# Designing a minibinder against RraB

How do you grip a protein surface that mixes exposed sheet, greasy patches and clustered charges? Backbone groups need hydrogen-bond partners, nonpolar side chains need cover, and charges must be accommodated as water is pushed aside. That is the problem posed by this site on the ribonuclease E inhibitor RraB from Alphaproteobacteria.

The target sequence, which may be one domain of the protein: MSLYDENEEVLRRMAAAGDDLGRPRPMDFSHLFPTREGAIAFARRVDAEGFTPVVRPYDKPGLPFDVTVTTAPMLPTCANVTATEQRLATLAAEQGGRPDGWGCFEA

The starting 84-residue minibinder: MSKELAKKLRKALKSVVEELDENEGELEKKKEILTRAFEFAVRHNPELKKKLEEYFEKGDDEGAEKFIRENAEEILKKWHHRLQ

Structure prediction before any mutation:
């Protein structure tokens, strides 16, 4: 199942639960890093692109740093969510990081 | 959210999720889901943030933990996510 298909399923469940997907909302995308330096470099990069990063410790051997990236309110279409997740994953990979999913509140 | 609030919230959440006993892989995912959902809620809900700040400013860690427990179900109900 592609990333697009996985995201589409989540968004379908949100709509079925009563979420109005026509309403923009902030979204959090999470990433795990093996080093603090890589997490900080990624955070600086995404901050420069208009995202709001938060670097925090993460209790996972081998990947002890989390950078959770909050977007400006965005329309949660499958295309938008998938493109944002992929863009951030590419930037994270440049610093040894990997994506760890995303979340939002219903709007 | 300030760095200090984030640190205090993380510590309180860790204490709350450690009360979730049971086992292994499913439990670890449930702990992480609750943690991420509540941290998100605090970042995006000024009233929730203010209430937690009041507990932490008074040094009332037990009050903050109780507040988290009392609100966890509602927060999780509204939280949508895709985890790896």
């Amino acid at each position: 199942m592609s990333l697009y298909d996985e995201n589409e399923e989540v968004l379908r469940r949100m709509a079925a639960a009563g979420d109005d997907l026509g309403r923009p909302r902030p979204m959090d995308f999470s990433h795990l890093f093996p080093t603090r330096e890589g997490a900080i470099a990624f955070a600086r990069r995404v901050d420069a692109e208009g995202f709001t990063p938060v670097v925090r410790p993460y209790d996972k051997p081998g990947l002890p740093f989390d950078v959770t990236v909050t977007t400006a309110p965005m329309l949660p279409t499958c295309a938008n969510v998938t493109a944002t997740e992929q863009r951030l994953a590419t930037l994270a990979a440049e610093q040894g990081g990997r994506p760890d999913g995303w979340g939002c509140f219903e709007a | 959210m300030s760095k200090e609030l984030a640190k205090k919230l993380r510590k309180a959440l860790k204490s709350v999720v450690e009360e979730l006993d049971e086992n292994e892989g499913e439990l670890e995912k449930k702990k992480e889901i609750l943690t991420r959902a509540f941290e998100f809620a605090v970042r995006h809900n000024p009233e929730l943030k203010k209430k937690l700040e009041e507990y932490f400013e008074k040094g009332d860690d037990e009050g903050a933990e109780k507040f988290i427990r009392e609100n966890a179900e509602e927060i999780l109900k509204k939280w949508h996510h895709r985890l790896q």

Every structure here is computed, and every effect on binding is a judgment drawn from a predicted interface, with nothing measured.

At the start, the binder's second helix lies across the target's sheet, and a short binder strand pairs with the target strand running from D100 to F105. Each candidate is made from, and compared with, the best design so far, called the parent.

## 1. A41P

With A41P, predicted binding comes out weaker than for the parent. The binder's A41, in the second helix, rests against target F105, while the proline version cannot be placed on the target with confidence. Proline lacks the amide hydrogen that a helix uses for hydrogen bonding, so local strain is a plausible cause. Alanine stays.

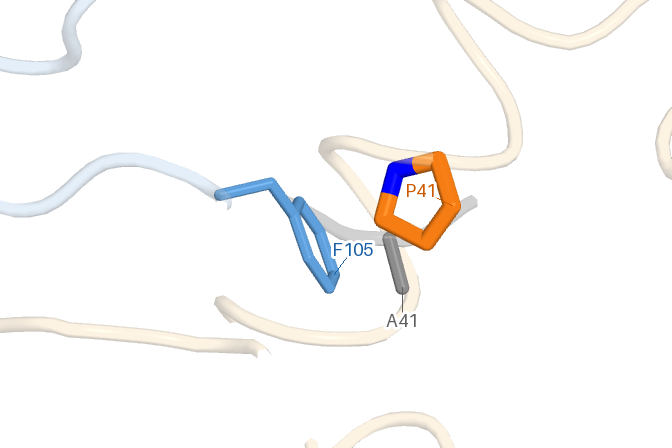
A41P beside target F105, with the old side chain in gray, the new one in orange and target residues in blue. The close-ups each come from a single predicted structure, whose polar contacts are dashed; only those that persist from model to model count as bonds in the text.

## 2. E39Y

The E39Y variant's affinity for the target appears higher than the parent's in the prediction. On the binder's second helix, E39 forms a salt bridge with target R56, and tyrosine lies against that arginine instead. Binder R10 also gains contact with target P57, while binder K78 stops nestling against target E106.

An aromatic ring can cover arginine's flat, charged end at a lower cost in lost hydration than a carboxylate, which may explain the gain. E39Y joins the parent.

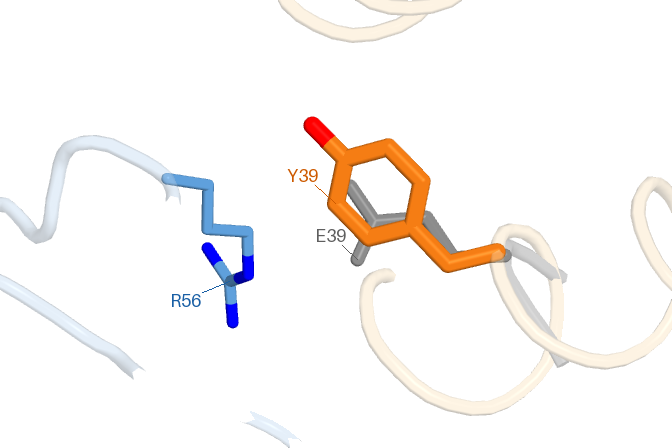
E39Y next to target R56.

## 3. H80L+Q84L

The H80L+Q84L variant shows far poorer predicted binding. H80, on the binder's strand, touches target M14, pairs its backbone with C104 and hydrogen-bonds to E106. The binder's last residue, Q84, only grazes target D100 and G101.

No reliable arrangement of the complex emerges with the leucines. Losing histidine's polar side chain is a reasonable suspect, but the two effects cannot be separated. Neither mutation is kept.

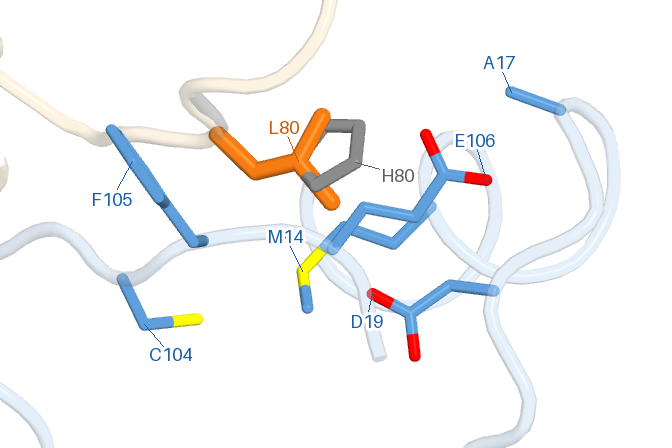
H80L, one of the pair, among target M14, C104, F105 and E106.

## 4. Q84E

For Q84E, the computed change in binding is essentially nil. Where the binder's terminal glutamine brushes target D100 and G101, glutamate leans on D100 and comes near the like charge of target E85. A chain end can probably move enough to tolerate that repulsion. The parent keeps Q84.

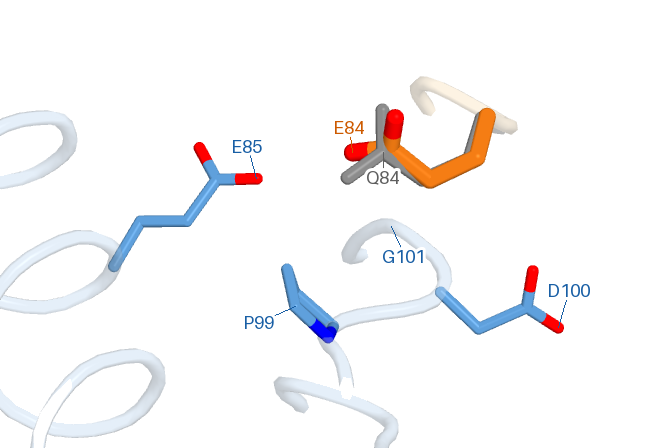
Q84E near target E85, D100 and G101.

## 5. E32I

Once E32I is made, the modelled interaction with the target is strengthened. E32, on the binder's second helix, touches target Y58 and forms a salt bridge with R56, but also sits near the negative D66. Isoleucine keeps the Y58 contact and drops both charge interactions.

Relief from D66 and a nonpolar neighbor for Y58 may outweigh the lost bridge. Crowding of positive charges also shifts, with target R56 now near binder R43 rather than binder R36. E32I is carried forward alongside E39Y.

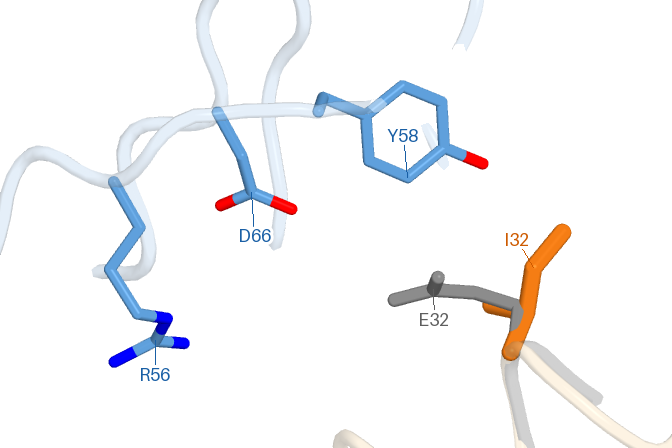
E32I with target R56, Y58 and D66.

## 6. L20M

If the binder acquires L20M, the complex is expected to be about as stable as before. This binder loop position makes no lasting contact with the target as either leucine or methionine, so an exchange of similar nonpolar residues has little to act on. L20 remains.

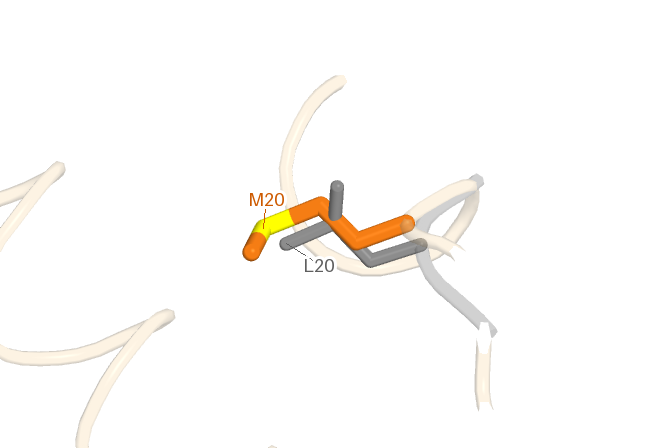
L20M, with no target residue close enough to be drawn.

## 7. Y39Q+A41P

With Y39Q+A41P, predicted binding comes out far weaker than for the parent. Both positions lie on the binder's second helix. Glutamine only skims target R56, which tyrosine had covered, and binder R10 loses target P57. Proline, like alanine, touches target F105.

Removing the ring and straining the helix could both contribute, in unknown shares. The parent retains Y39 and A41.

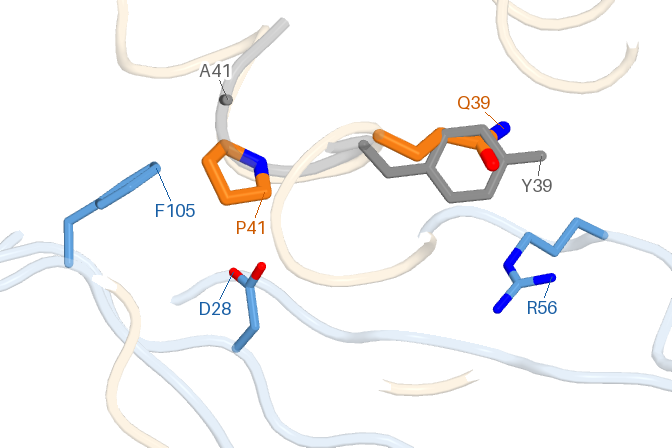
Y39Q+A41P with target D28, R56 and F105.

## 8. W79Q

Affinity seems lower for the W79Q variant than for the parent, according to the prediction. W79, on the binder's strand, spreads over target G103, C104 and F105, whereas glutamine reaches only F105. Nearby contacts rearrange too, with binder F40 losing target P26 and binder A41 losing F105.

Glycine has no side chain, so G103 leaves an open patch that a broad ring can cover. Glutamine probably cannot fill it, and W79 stays.

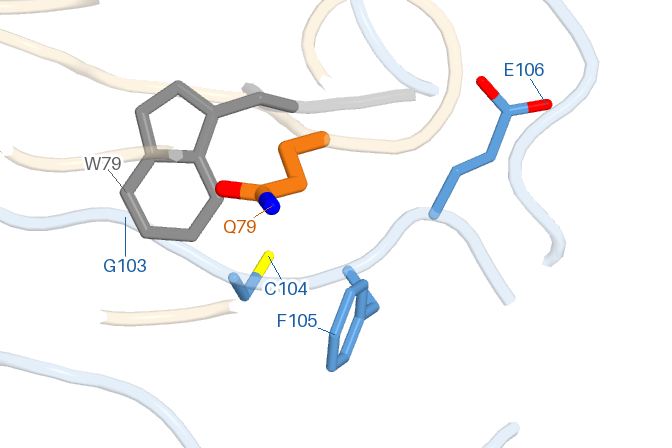
W79Q against target G103, C104, F105 and E106.

## 9. W79V

The W79V variant shows far poorer binding in the model. Of tryptophan's partners on the target, valine keeps F105 but loses G103 and C104, and binder I32 slips off target Y58. Valine is nonpolar and well suited to strands, so those qualities alone appear insufficient without the ring's reach. It is not adopted.

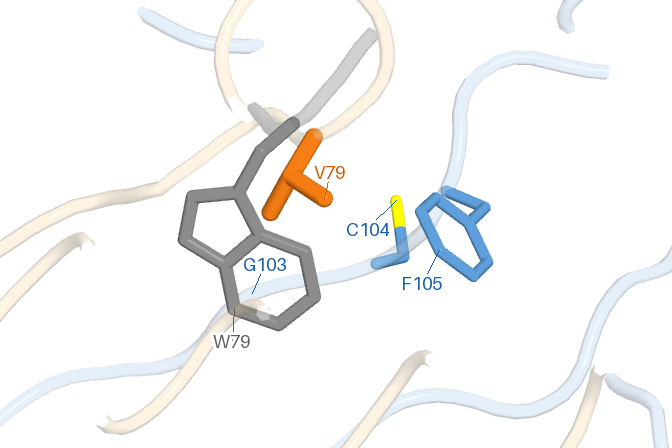
W79V beside target G103, C104 and F105.

## 10. W79E

For W79E, the computed change in binding is a large decrease. The binder's tryptophan covers target G103 through F105, but with glutamate the predicted placement is too uncertain to read contacts from. Removing the ring and bringing a charge to a largely nonpolar patch are both likely to be costly. The parent is unchanged.

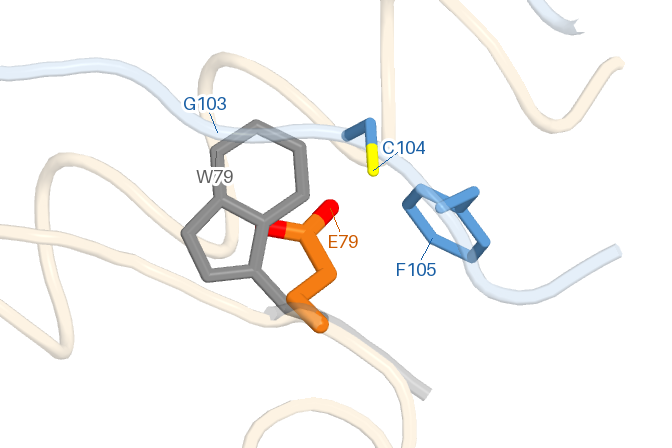
W79E at the target stretch G103, C104 and F105.

## 11. R82S

Once R82S is made, the predicted interaction is preserved at about the parent's level. R82, on the binder's strand, forms salt bridges with target E6 and E85, hydrogen-bonds to N7, touches V10 and W102, and pairs its backbone with W102.

Serine keeps only the W102 contacts, including the backbone pairing, and adds a hydrogen bond to that residue's backbone. The strand pairing may therefore matter more than arginine's long reach. With no clear gain, R82 stays.

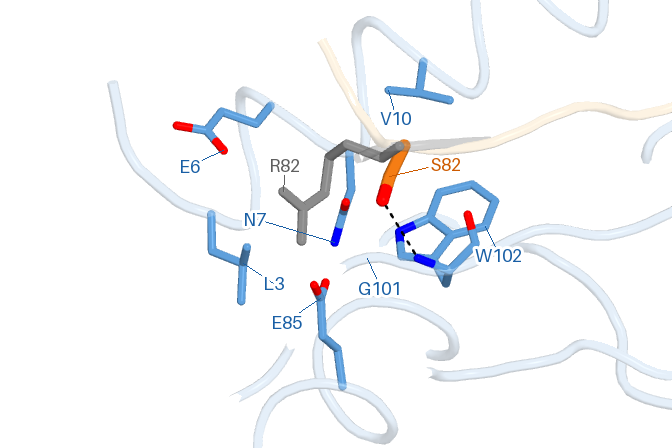
R82S with target E6, N7, V10, E85 and W102.

## 12. R36H

Should the binder acquire R36H, the complex is expected to be far less stable. From the binder's second helix, R36 forms salt bridges with target D66 and D100 and hydrogen-bonds to S30 and the D100 backbone. Histidine replaces all of this with a hydrogen bond to target R56.

Shorter and mostly uncharged, histidine is presumably unable to span the aspartates or balance their charge. Unlike those at binder position 82, these salt bridges appear hard to spare, and R36 is retained.

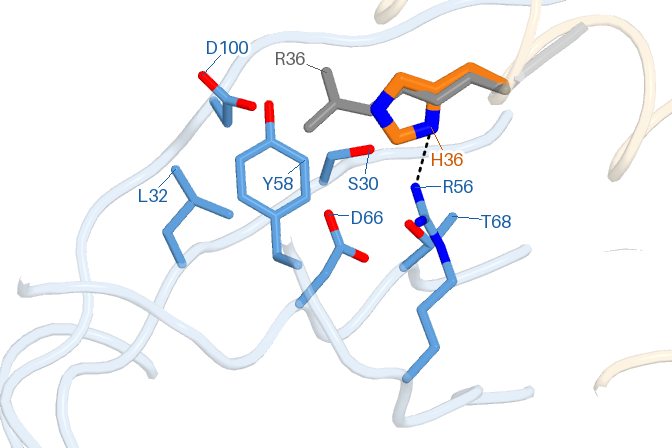
R36H among target S30, R56, D66 and D100.

## 13. R36Y+I75L

With R36Y+I75L, predicted binding comes out far weaker than for the parent. Binder R36 engages target S30, D66 and D100, while I75, in the binder's fourth helix, rests on target F105. The double mutant yields no trustworthy model of the complex.

Tyrosine cannot supply arginine's charge, which fits the histidine result, but I75L is never tested alone and may also contribute. Both are set aside.

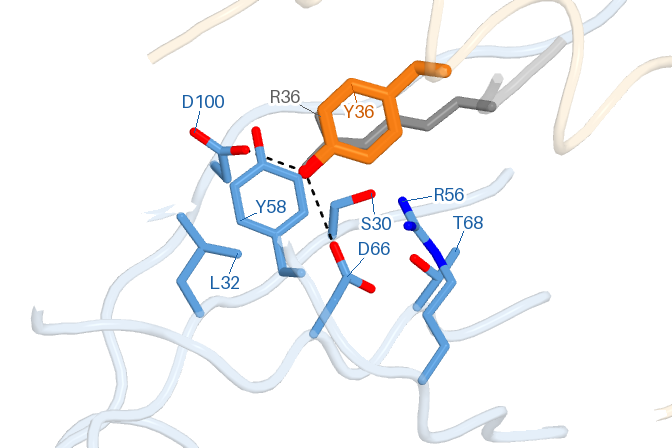
R36Y, one of the pair, near target S30, D66 and D100.

## 14. W79S

The W79S variant's predicted affinity appears lower than the parent's. Serine on the binder's strand touches target F105 but gives up tryptophan's contacts with G103 and C104. Binder H81 now touches G103, while binder H80 loses its hydrogen bond to target E106.

Loss of the broad ring again seems the likely cause, though the contacts do not explain why serine and glutamine fare less badly than valine. W79 stays.

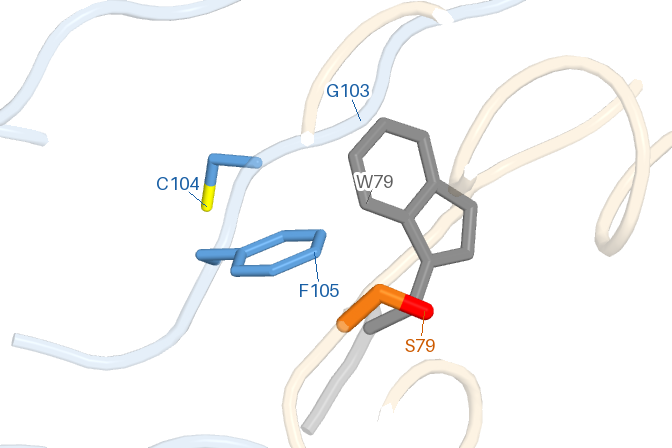
W79S facing target G103, C104 and F105.

## 15. G25P+H44M

The G25P+H44M variant shows far better predicted binding. Binder position 25 lies in a loop and has no persistent target contact before or after. At position 44, on the second helix, methionine takes over histidine's contact with target P26, and binder K78 gains contact with target F105.

Proline may stiffen the loop, and flexible, nonpolar methionine may fit P26 better. The contacts change too little to account for so large a gain, and neither mutation can be credited alone. Both enter the parent.

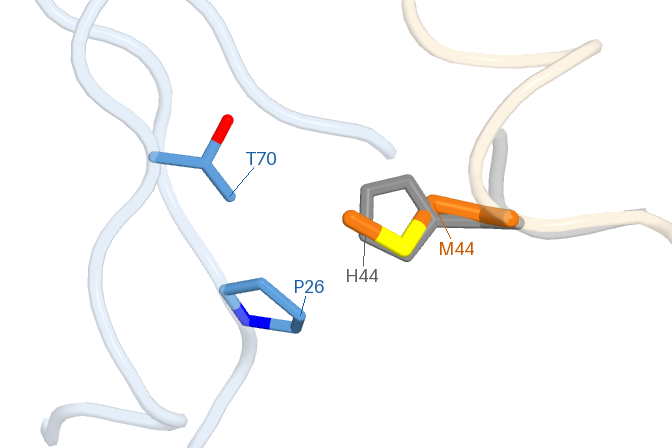
H44M, one of the pair, with target P26 and T70.

## 16. L83R

For L83R, the computed change in binding is a large decrease. L83, in the binder's tail, lightly touches target D100. Arginine might seem a natural partner for that aspartate, yet it makes no consistent target contact. Losing so faint a contact does not explain the size of the drop. Leucine is kept.

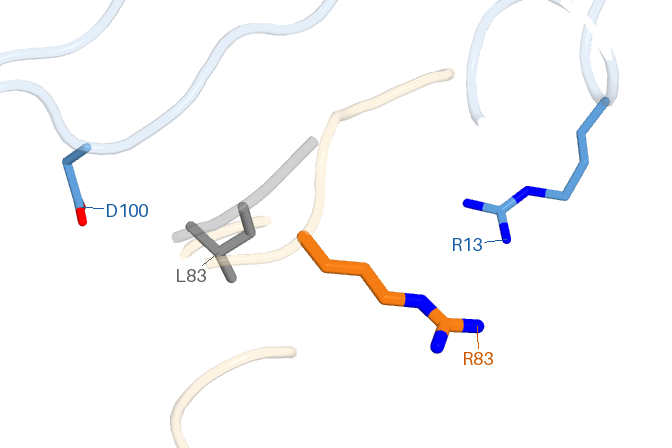
L83R with target R13 and D100.

## The resulting design

The best design is candidate 15, which carries G25P+E32I+E39Y+H44M. It is predicted to bind far better than the starting design, with a confidently modelled interface.

Its sequence: MSKELAKKLRKALKSVVEELDENEPELEKKKIILTRAFYFAVRMNPELKKKLEEYFEKGDDEGAEKFIRENAEEILKKWHHRLQ

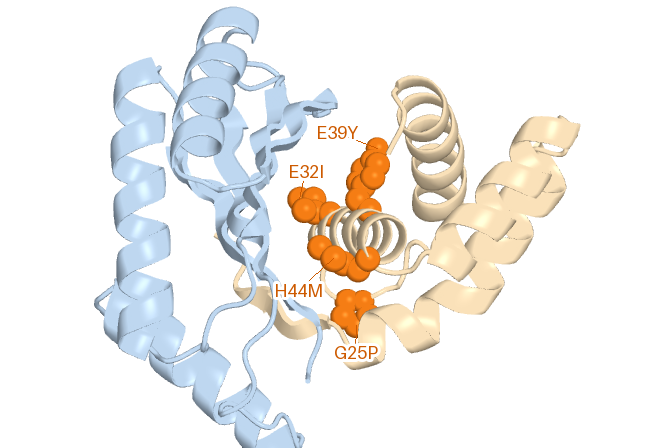
The whole final complex, with the target in pale blue, the binder in pale orange and side chains that differ from the start as orange spheres.

## What this target wants from a binder

The predictions favor two anchors on the binder: arginine at 36 to link target S30, D66 and D100, and tryptophan at 79 to cover target G103 through F105. Every replacement tried at 79 is predicted to weaken binding, as is every candidate lacking R36.

Around them, the favored design pairs its strand with the target's backbone, H80 with C104 and R82 with W102, although serine also serves at 82. Binder F40, A41, I75 and K78 gather around target F105. Binder R43 forms a salt bridge with target D28, and binder R10 and K14 with target D59, though these bridges are untested.

Near target R56 and Y58, the predictions prefer tyrosine at binder position 39 and isoleucine at 32 to glutamates, despite the salt bridges lost. The gain at 32 may come mostly from removing a charge, since I32 is not among the final model's steady contacts. Methionine at 44, against target P26, is favored together with proline at binder loop position 25.

The predictions argue against proline at helical position 41, arginine at 83 and the H80L+Q84L pair. They also caution against judging a residue by its salt bridges alone, since only some of those here appear to carry the interface.